# A nanobody against a Chloroflexota protein, mutation by mutation

The target is a pyridoxamine 5'-phosphate oxidase N-terminal domain-containing protein from unclassified Chloroflexota, possibly just one domain of it.

Target sequence: MSDAEKREEFLKQGNVAVLATVDTKGRAHAAPIWYLYEGGQFIMATGRGSQKHKNVEAHPDVTLVVDDRTVPYYAVMARGRVEIGPRLTEEERTRMAVRYLGEELGRTYIARTQGENSVSIRLRPRKIIEYSGRAGRREGG

The binder is a nanobody of 113 residues, and both chains are numbered sequentially rather than by an antibody scheme.

Starting sequence: QVQLVESGGGLVQPGRSLRLSCAASGYTISDSQLAWYRQAPGKQRELVASILPDGLELYADSVKGRFTISRDNGKNTVYLQMNSLKPEDTAVYYCNVNHNGYWGQGTQVTVSS

Modelled complex:
């Protein structure tokens, strides 16, 4: 499996990411976020008017960090400009919740949060940076 | 270095209660998705309970009404209160932070007469 294929497989595991943004006063902000990775794009959601939403509305250049916090460590840092759009479709919301909570709890989450006011945040990275402890240990890793 | 240390497991009779604790070090859990999973011998690991950063609690149907997940951010600890234990609750219970993020080593719960 190529390094690019290994990265793609990692991003599809759905580790909780950190979205790094800049607030309206120029201060760094970092917060956990769920994502879907499909077609080279990271698809995310946040509440309308949330701090994440305000930040990306003012400063759409972000970094999304997805990492494996077990040894050997690995991280993908995806940088680019996000697009803010309408809330996720019910299909997208369901795929996301099932990925992070499993079928049973994911469906409960969807039922209990149906109708929430949110926006989508979509990132097609302009640059991907990887940190790999495995690369230092013979790469195939 | 991040560690998750589960405790509170043991052998108990059906109908009794146990409280599991998972103490985190090297990582602050206050903004995290927290979960308890369990795995019985010969079975796949299953998600039992989760508490989201905004405080929303979610439970598998098999434990709903009997188990309660909670967190104490001051002690950097997540808990699982297990009431009315049944033999089918017998498993190794694992603490998890941020789905596929950090895992504890597990604590054995055995419910047997």

The target's site combines a helical stretch from R99 to T113 with strand and loop residues around V16, W34 and R69. Every structure and outcome here is a model's prediction, and none is measured.

## H99->L

Does the binder bind the target better with H99->L?

Result: No, it is predicted to bind far worse. In CDR3, H99 hydrogen-bonds to the backbone of target G14 and R99 and packs against target Y100. Leucine's side chain cannot make such bonds, which may be why the variant has no reliable pose.

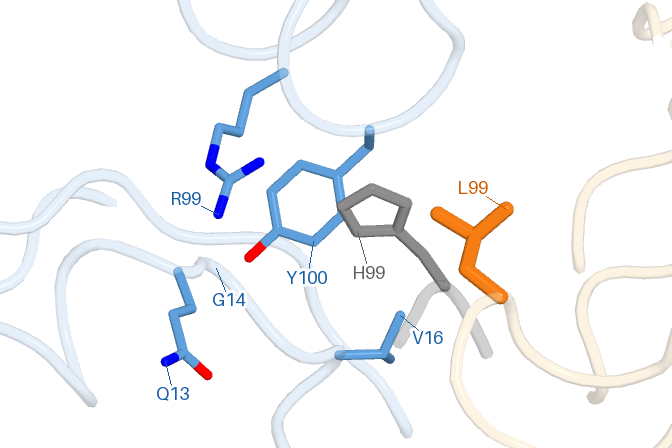
H99->L near target G14, R99 and Y100, with the old side chain gray, the new one orange and target residues blue. These views use one predicted model apiece and draw its polar contacts as dashes; some don't hold up in repeat predictions, and the text doesn't count them.

## Q33->V and H99->K

Compared with the best design so far, do Q33->V and H99->K improve binding?

Result: No, predicted binding declines sharply, and no placement is convincing. Valine cannot reproduce the hydrogen bonds from CDR1's Q33 to target W34 and the backbone of target Y100. Lysine can donate hydrogen bonds, but is long and charged. Either mutation could be responsible.

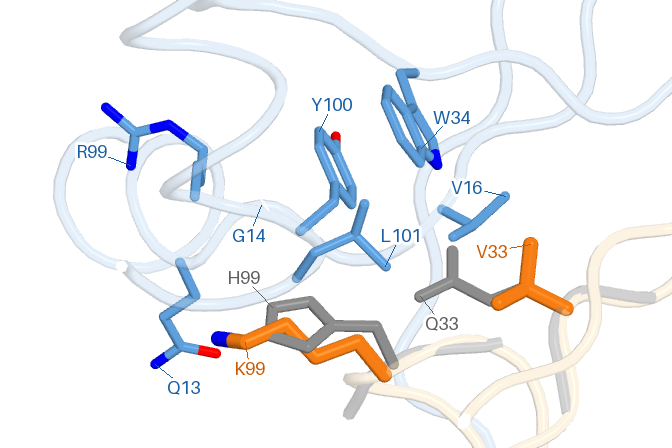
Q33->V and H99->K, laid onto the earlier pose, near target G14, W34 and Y100.

## L56->E

Would the binder hold on more firmly with L56->E?

Result: No, far less firmly, the model predicts. CDR2's L56 rests against target Y109 and R112. Glutamate might pair with that arginine, yet no dependable pose emerges, suggesting that nonpolar packing matters more here.

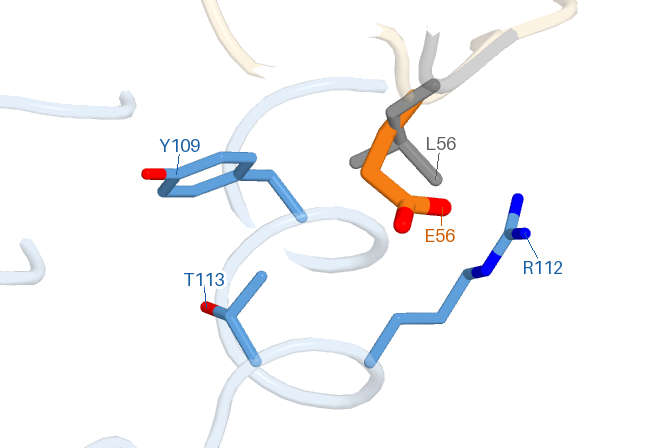
L56->E, laid onto the earlier pose, near target Y109 and R112.

## H99->F and G101->D

Is binding better with H99->F and G101->D?

Result: No, it is predicted to be far worse, with the pose uncertain. Phenylalanine keeps a ring at binder position 99 but lacks histidine's hydrogen-bonding nitrogens. Aspartate adds charge and restricts the CDR3 backbone where G101 only grazes target T70. The two effects cannot be separated.

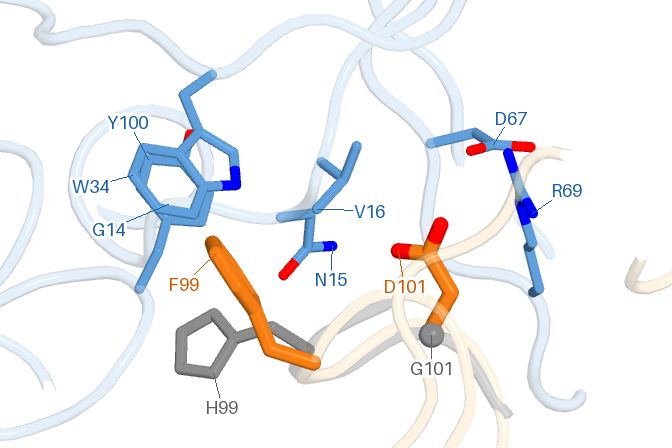
H99->F and G101->D, laid onto the earlier pose, near target G14, R69 and Y100.

## S50->T and Y102->V

Do S50->T and Y102->V improve on the best design so far?

Result: Yes, predicted binding improves, and both are carried forward. In CDR2, threonine brushes target L101 and L105 as serine does. In CDR3, valine takes over tyrosine's packing on target R69.

Elsewhere, binder N98 gains a backbone-to-backbone hydrogen bond with target V16, while binder L58 loses contact with target L101 and binder N100 loses its bond to the target's Q13 backbone. CDR3 may be settling differently, but neither mutation can be credited alone.

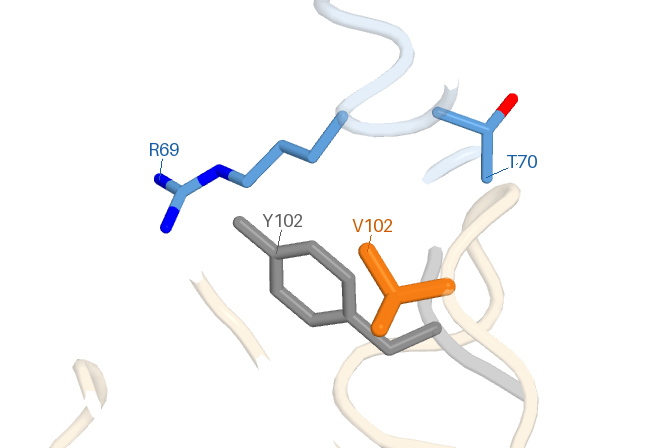
Y102->V beside target R69 and T70.

## D31->L and N98->E

Would D31->L and N98->E give a firmer hold?

Result: No, the predicted hold is much weaker. Position 31 in CDR1 only skims target P32 with either side chain. Binder E98 packs on target V16 and P32, but N98's backbone bond to V16 is gone. That loss, or a charge against nonpolar residues, could contribute, though D31->L may share the blame.

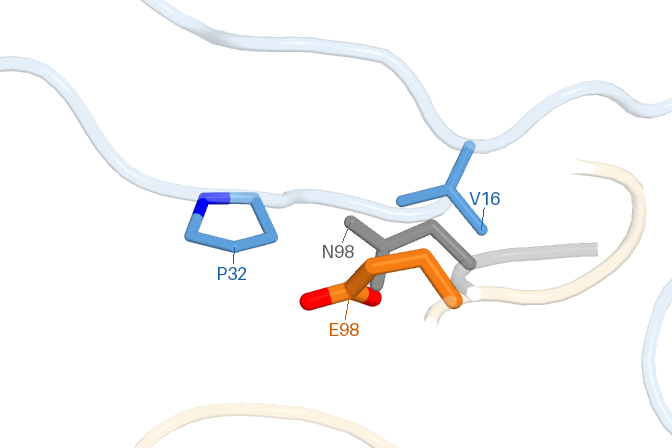
N98->E beside target V16 and P32.

## T50->W and Y59->N

Does the binder do better with T50->W and Y59->N?

Result: No, far worse in the prediction, which finds no trustworthy pose. Both CDR2 residues lightly touch target L105, and T50 also brushes target L101. Tryptophan may be too bulky, or losing the tyrosine may unsettle the nanobody itself.

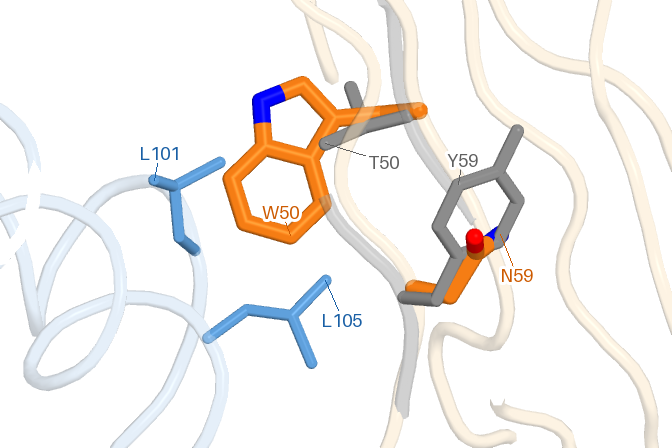
T50->W and Y59->N, laid onto the earlier pose, near target L101 and L105.

## L58->F

Against the best design so far, does L58->F improve binding?

Result: No, predicted binding falls steeply. CDR2's L58 nestles against target L105, T108, Y109 and R112. Phenylalanine is also hydrophobic but leaves the pose unresolved, so its larger, flat ring probably fits this helical surface poorly.

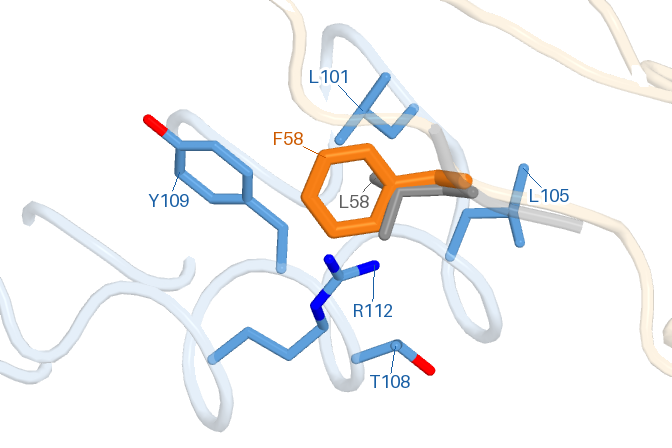
L58->F among target L105, T108, Y109 and R112.

## Q33->M and N100->Y

Would the grip be firmer with Q33->M and N100->Y?

Result: No, it is predicted to be far looser. Binder Q33 packs on and hydrogen-bonds to target W34, whereas methionine merely grazes W34 and target L101. In CDR3, tyrosine trades N100's faint contact with target N15 for packing on target R69. Meanwhile binder Y27 loses R69, and binder N98 loses its hold on target V16. The new contact apparently cannot repay these losses.

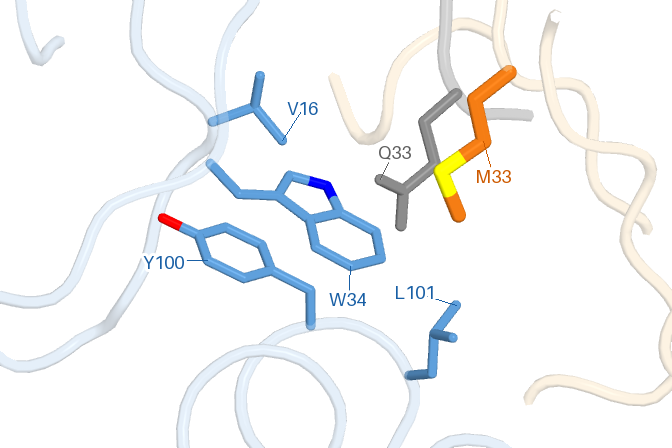
Q33->M near target V16, W34 and L101.

## H99->N

Does the binder bind better with H99->N?

Result: Yes, it is predicted to bind better, and the mutation stays. Asparagine keeps the hydrogen bond to the target's G14 backbone but gives up packing on target Y100. Next door, binder N100 now bonds to the backbone of target D67 and R69 and packs on R69. A compact polar residue seems to preserve the anchor while letting its neighbor reach the target.

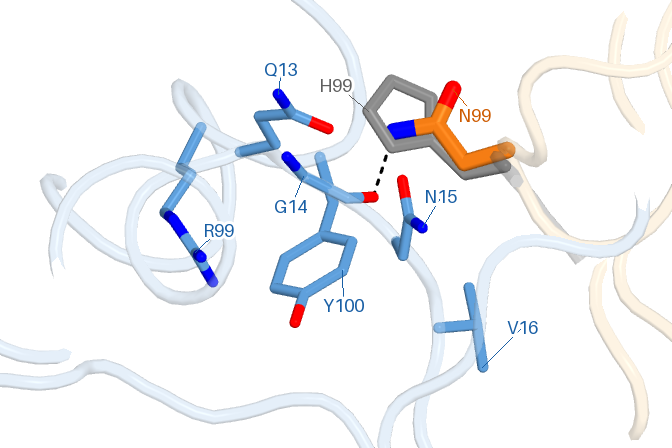
H99->N near target G14, R99 and Y100.

## Y27->V

Does Y27->V improve binding over the best design so far?

Result: No, predicted binding is on a par, so tyrosine stays. CDR1's Y27 lies against target R69, while valine makes no lasting contact. The ring seems dispensable, perhaps because binder N100 and V102 also cover that arginine.

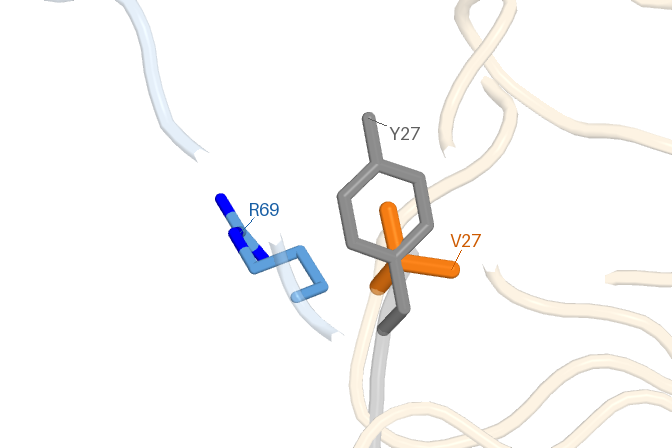
Y27->V beside target R69.

## L52->F and N100->Y

Would the binder hold more firmly with L52->F and N100->Y?

Result: No, much less firmly, by prediction. In CDR2, phenylalanine keeps leucine's contacts with target W34 and Y109 and adds target L101. The new tyrosine packs on target V16 and R69 but forfeits N100's bonds to the D67 and R69 backbone.

Binder D61 gains packing on target E104, but binder Y27 loses R69, and binder Q33 loses its V16 contact and W34 bond. Added packing appears a poor trade for hydrogen bonds, although neither mutation is tested alone.

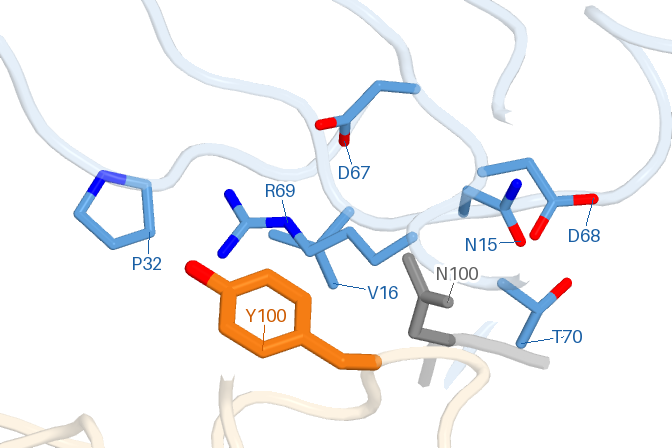
N100->Y near target V16, D67 and R69.

## V102->Y

Is binding better with V102->Y, which restores the starting residue?

Result: No, it is predicted to be worse. Binder V102 packs on target R69 and T70, but tyrosine keeps only T70, and binder N100 loses both bonds to the target backbone. This isolates a benefit of valine in the current design, plausibly because its smaller size lets CDR3 sit properly.

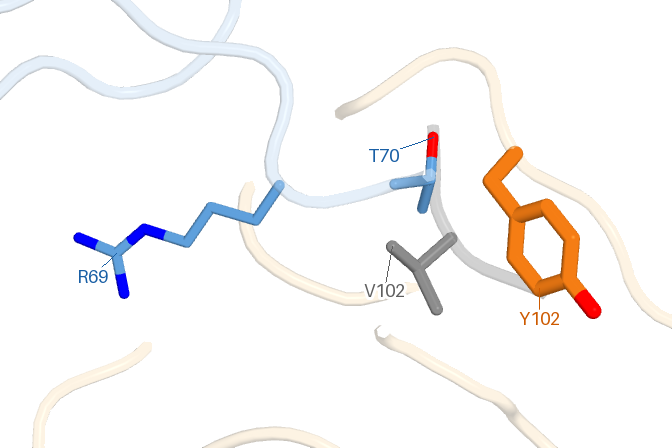
V102->Y beside target R69 and T70.

## Q33->L

Compared with the best design so far, does Q33->L improve binding?

Result: No, predicted binding drops a long way. Binder Q33 packs on target V16 and hydrogen-bonds to target W34, while leucine scarcely reaches W34. Binder N100 also loses its hold on target D67 and R69. Glutamine's amide thus seems important even among hydrophobic neighbors, consistent with the valine and methionine variants.

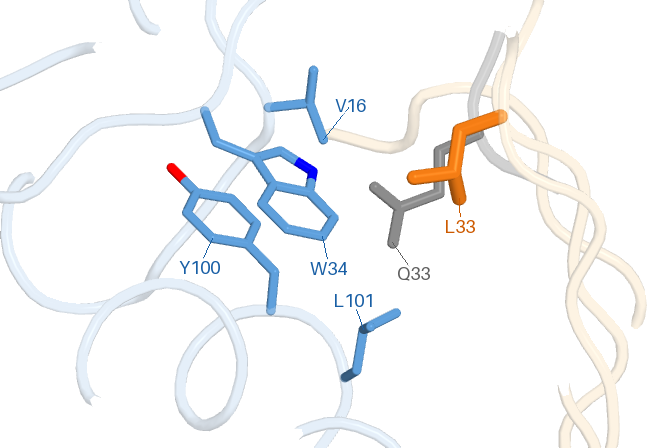
Q33->L near target V16 and W34.

## L58->W

Would L58->W make the hold firmer?

Result: No, the model predicts a far weaker hold and cannot place the binder with confidence. Leucine here packs on target L105, Y109 and R112. Like phenylalanine, tryptophan probably brings more bulk than this spot accepts.

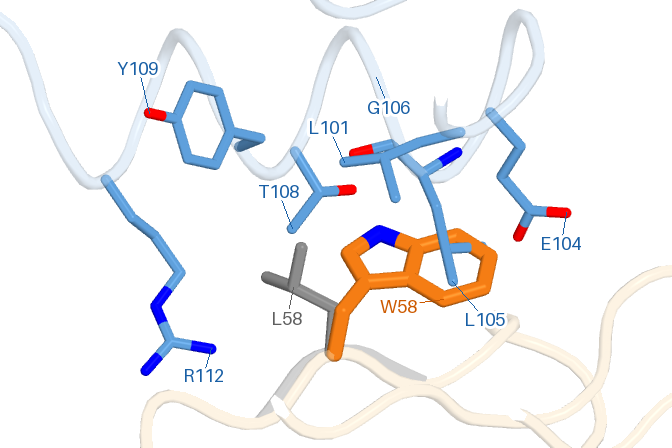
L58->W, laid onto the earlier pose, near target L105, Y109 and R112.

## P53->V

Does the binder bind better with P53->V?

Result: No, predicted binding is about the same, and proline stays. Both residues pack on target P32 from CDR2, so a small nonpolar side chain seems sufficient.

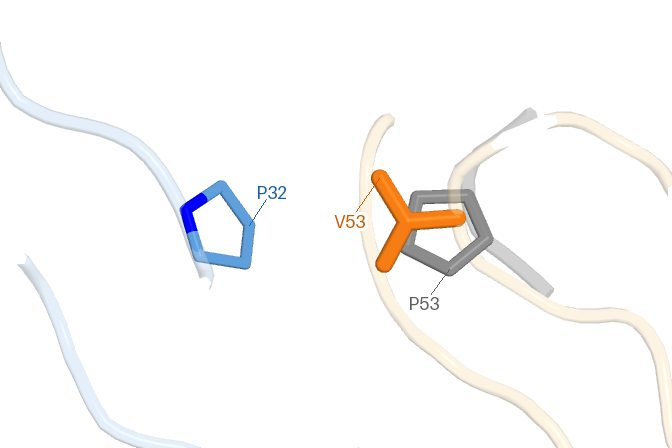
P53->V beside target P32.

## What the target wants

The overall best design carries S50->T, H99->N and Y102->V. It is predicted to bind far better than the start, with a confidently modelled interface.

Final sequence: QVQLVESGGGLVQPGRSLRLSCAASGYTISDSQLAWYRQAPGKQRELVATILPDGLELYADSVKGRFTISRDNGKNTVYLQMNSLKPEDTAVYYCNVNNNGVWGQGTQVTVSS

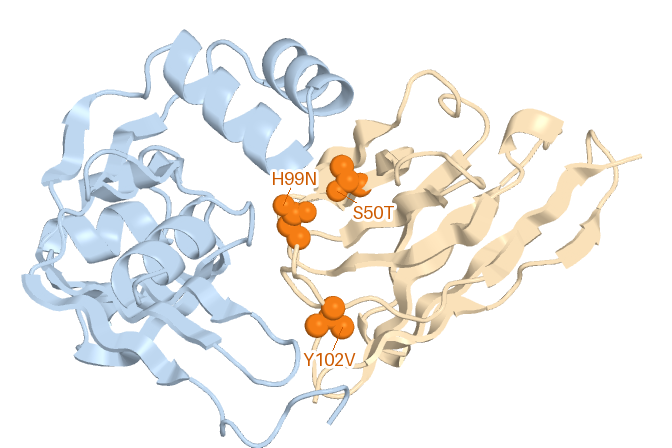
The final complex, with the target pale blue, the binder pale orange and side chains that differ from the start as orange spheres.

Along the target's helical stretch, the predictions favor leucines. Binder L56 and L58 cover Y109, with L58 also meeting L105 and R112. Binder L52 bridges target W34 and Y109, and framework L47, never varied, covers target L101 and L105.

Across the loops and strands, they favor hydrogen bonds from neutral residues. Binder Q33 bonds to target W34, and binder N98, N99 and N100 engage the target backbone at V16, G14, and D67 and R69, respectively. A compact valine at binder position 102 suits target R69 and T70, while binder positions 27 and 53 tolerate valine without gain.

The predictions argue against glutamate at binder position 56, aromatic bulk at 58, tyrosine at 102, and nonpolar replacements at 33 and 99.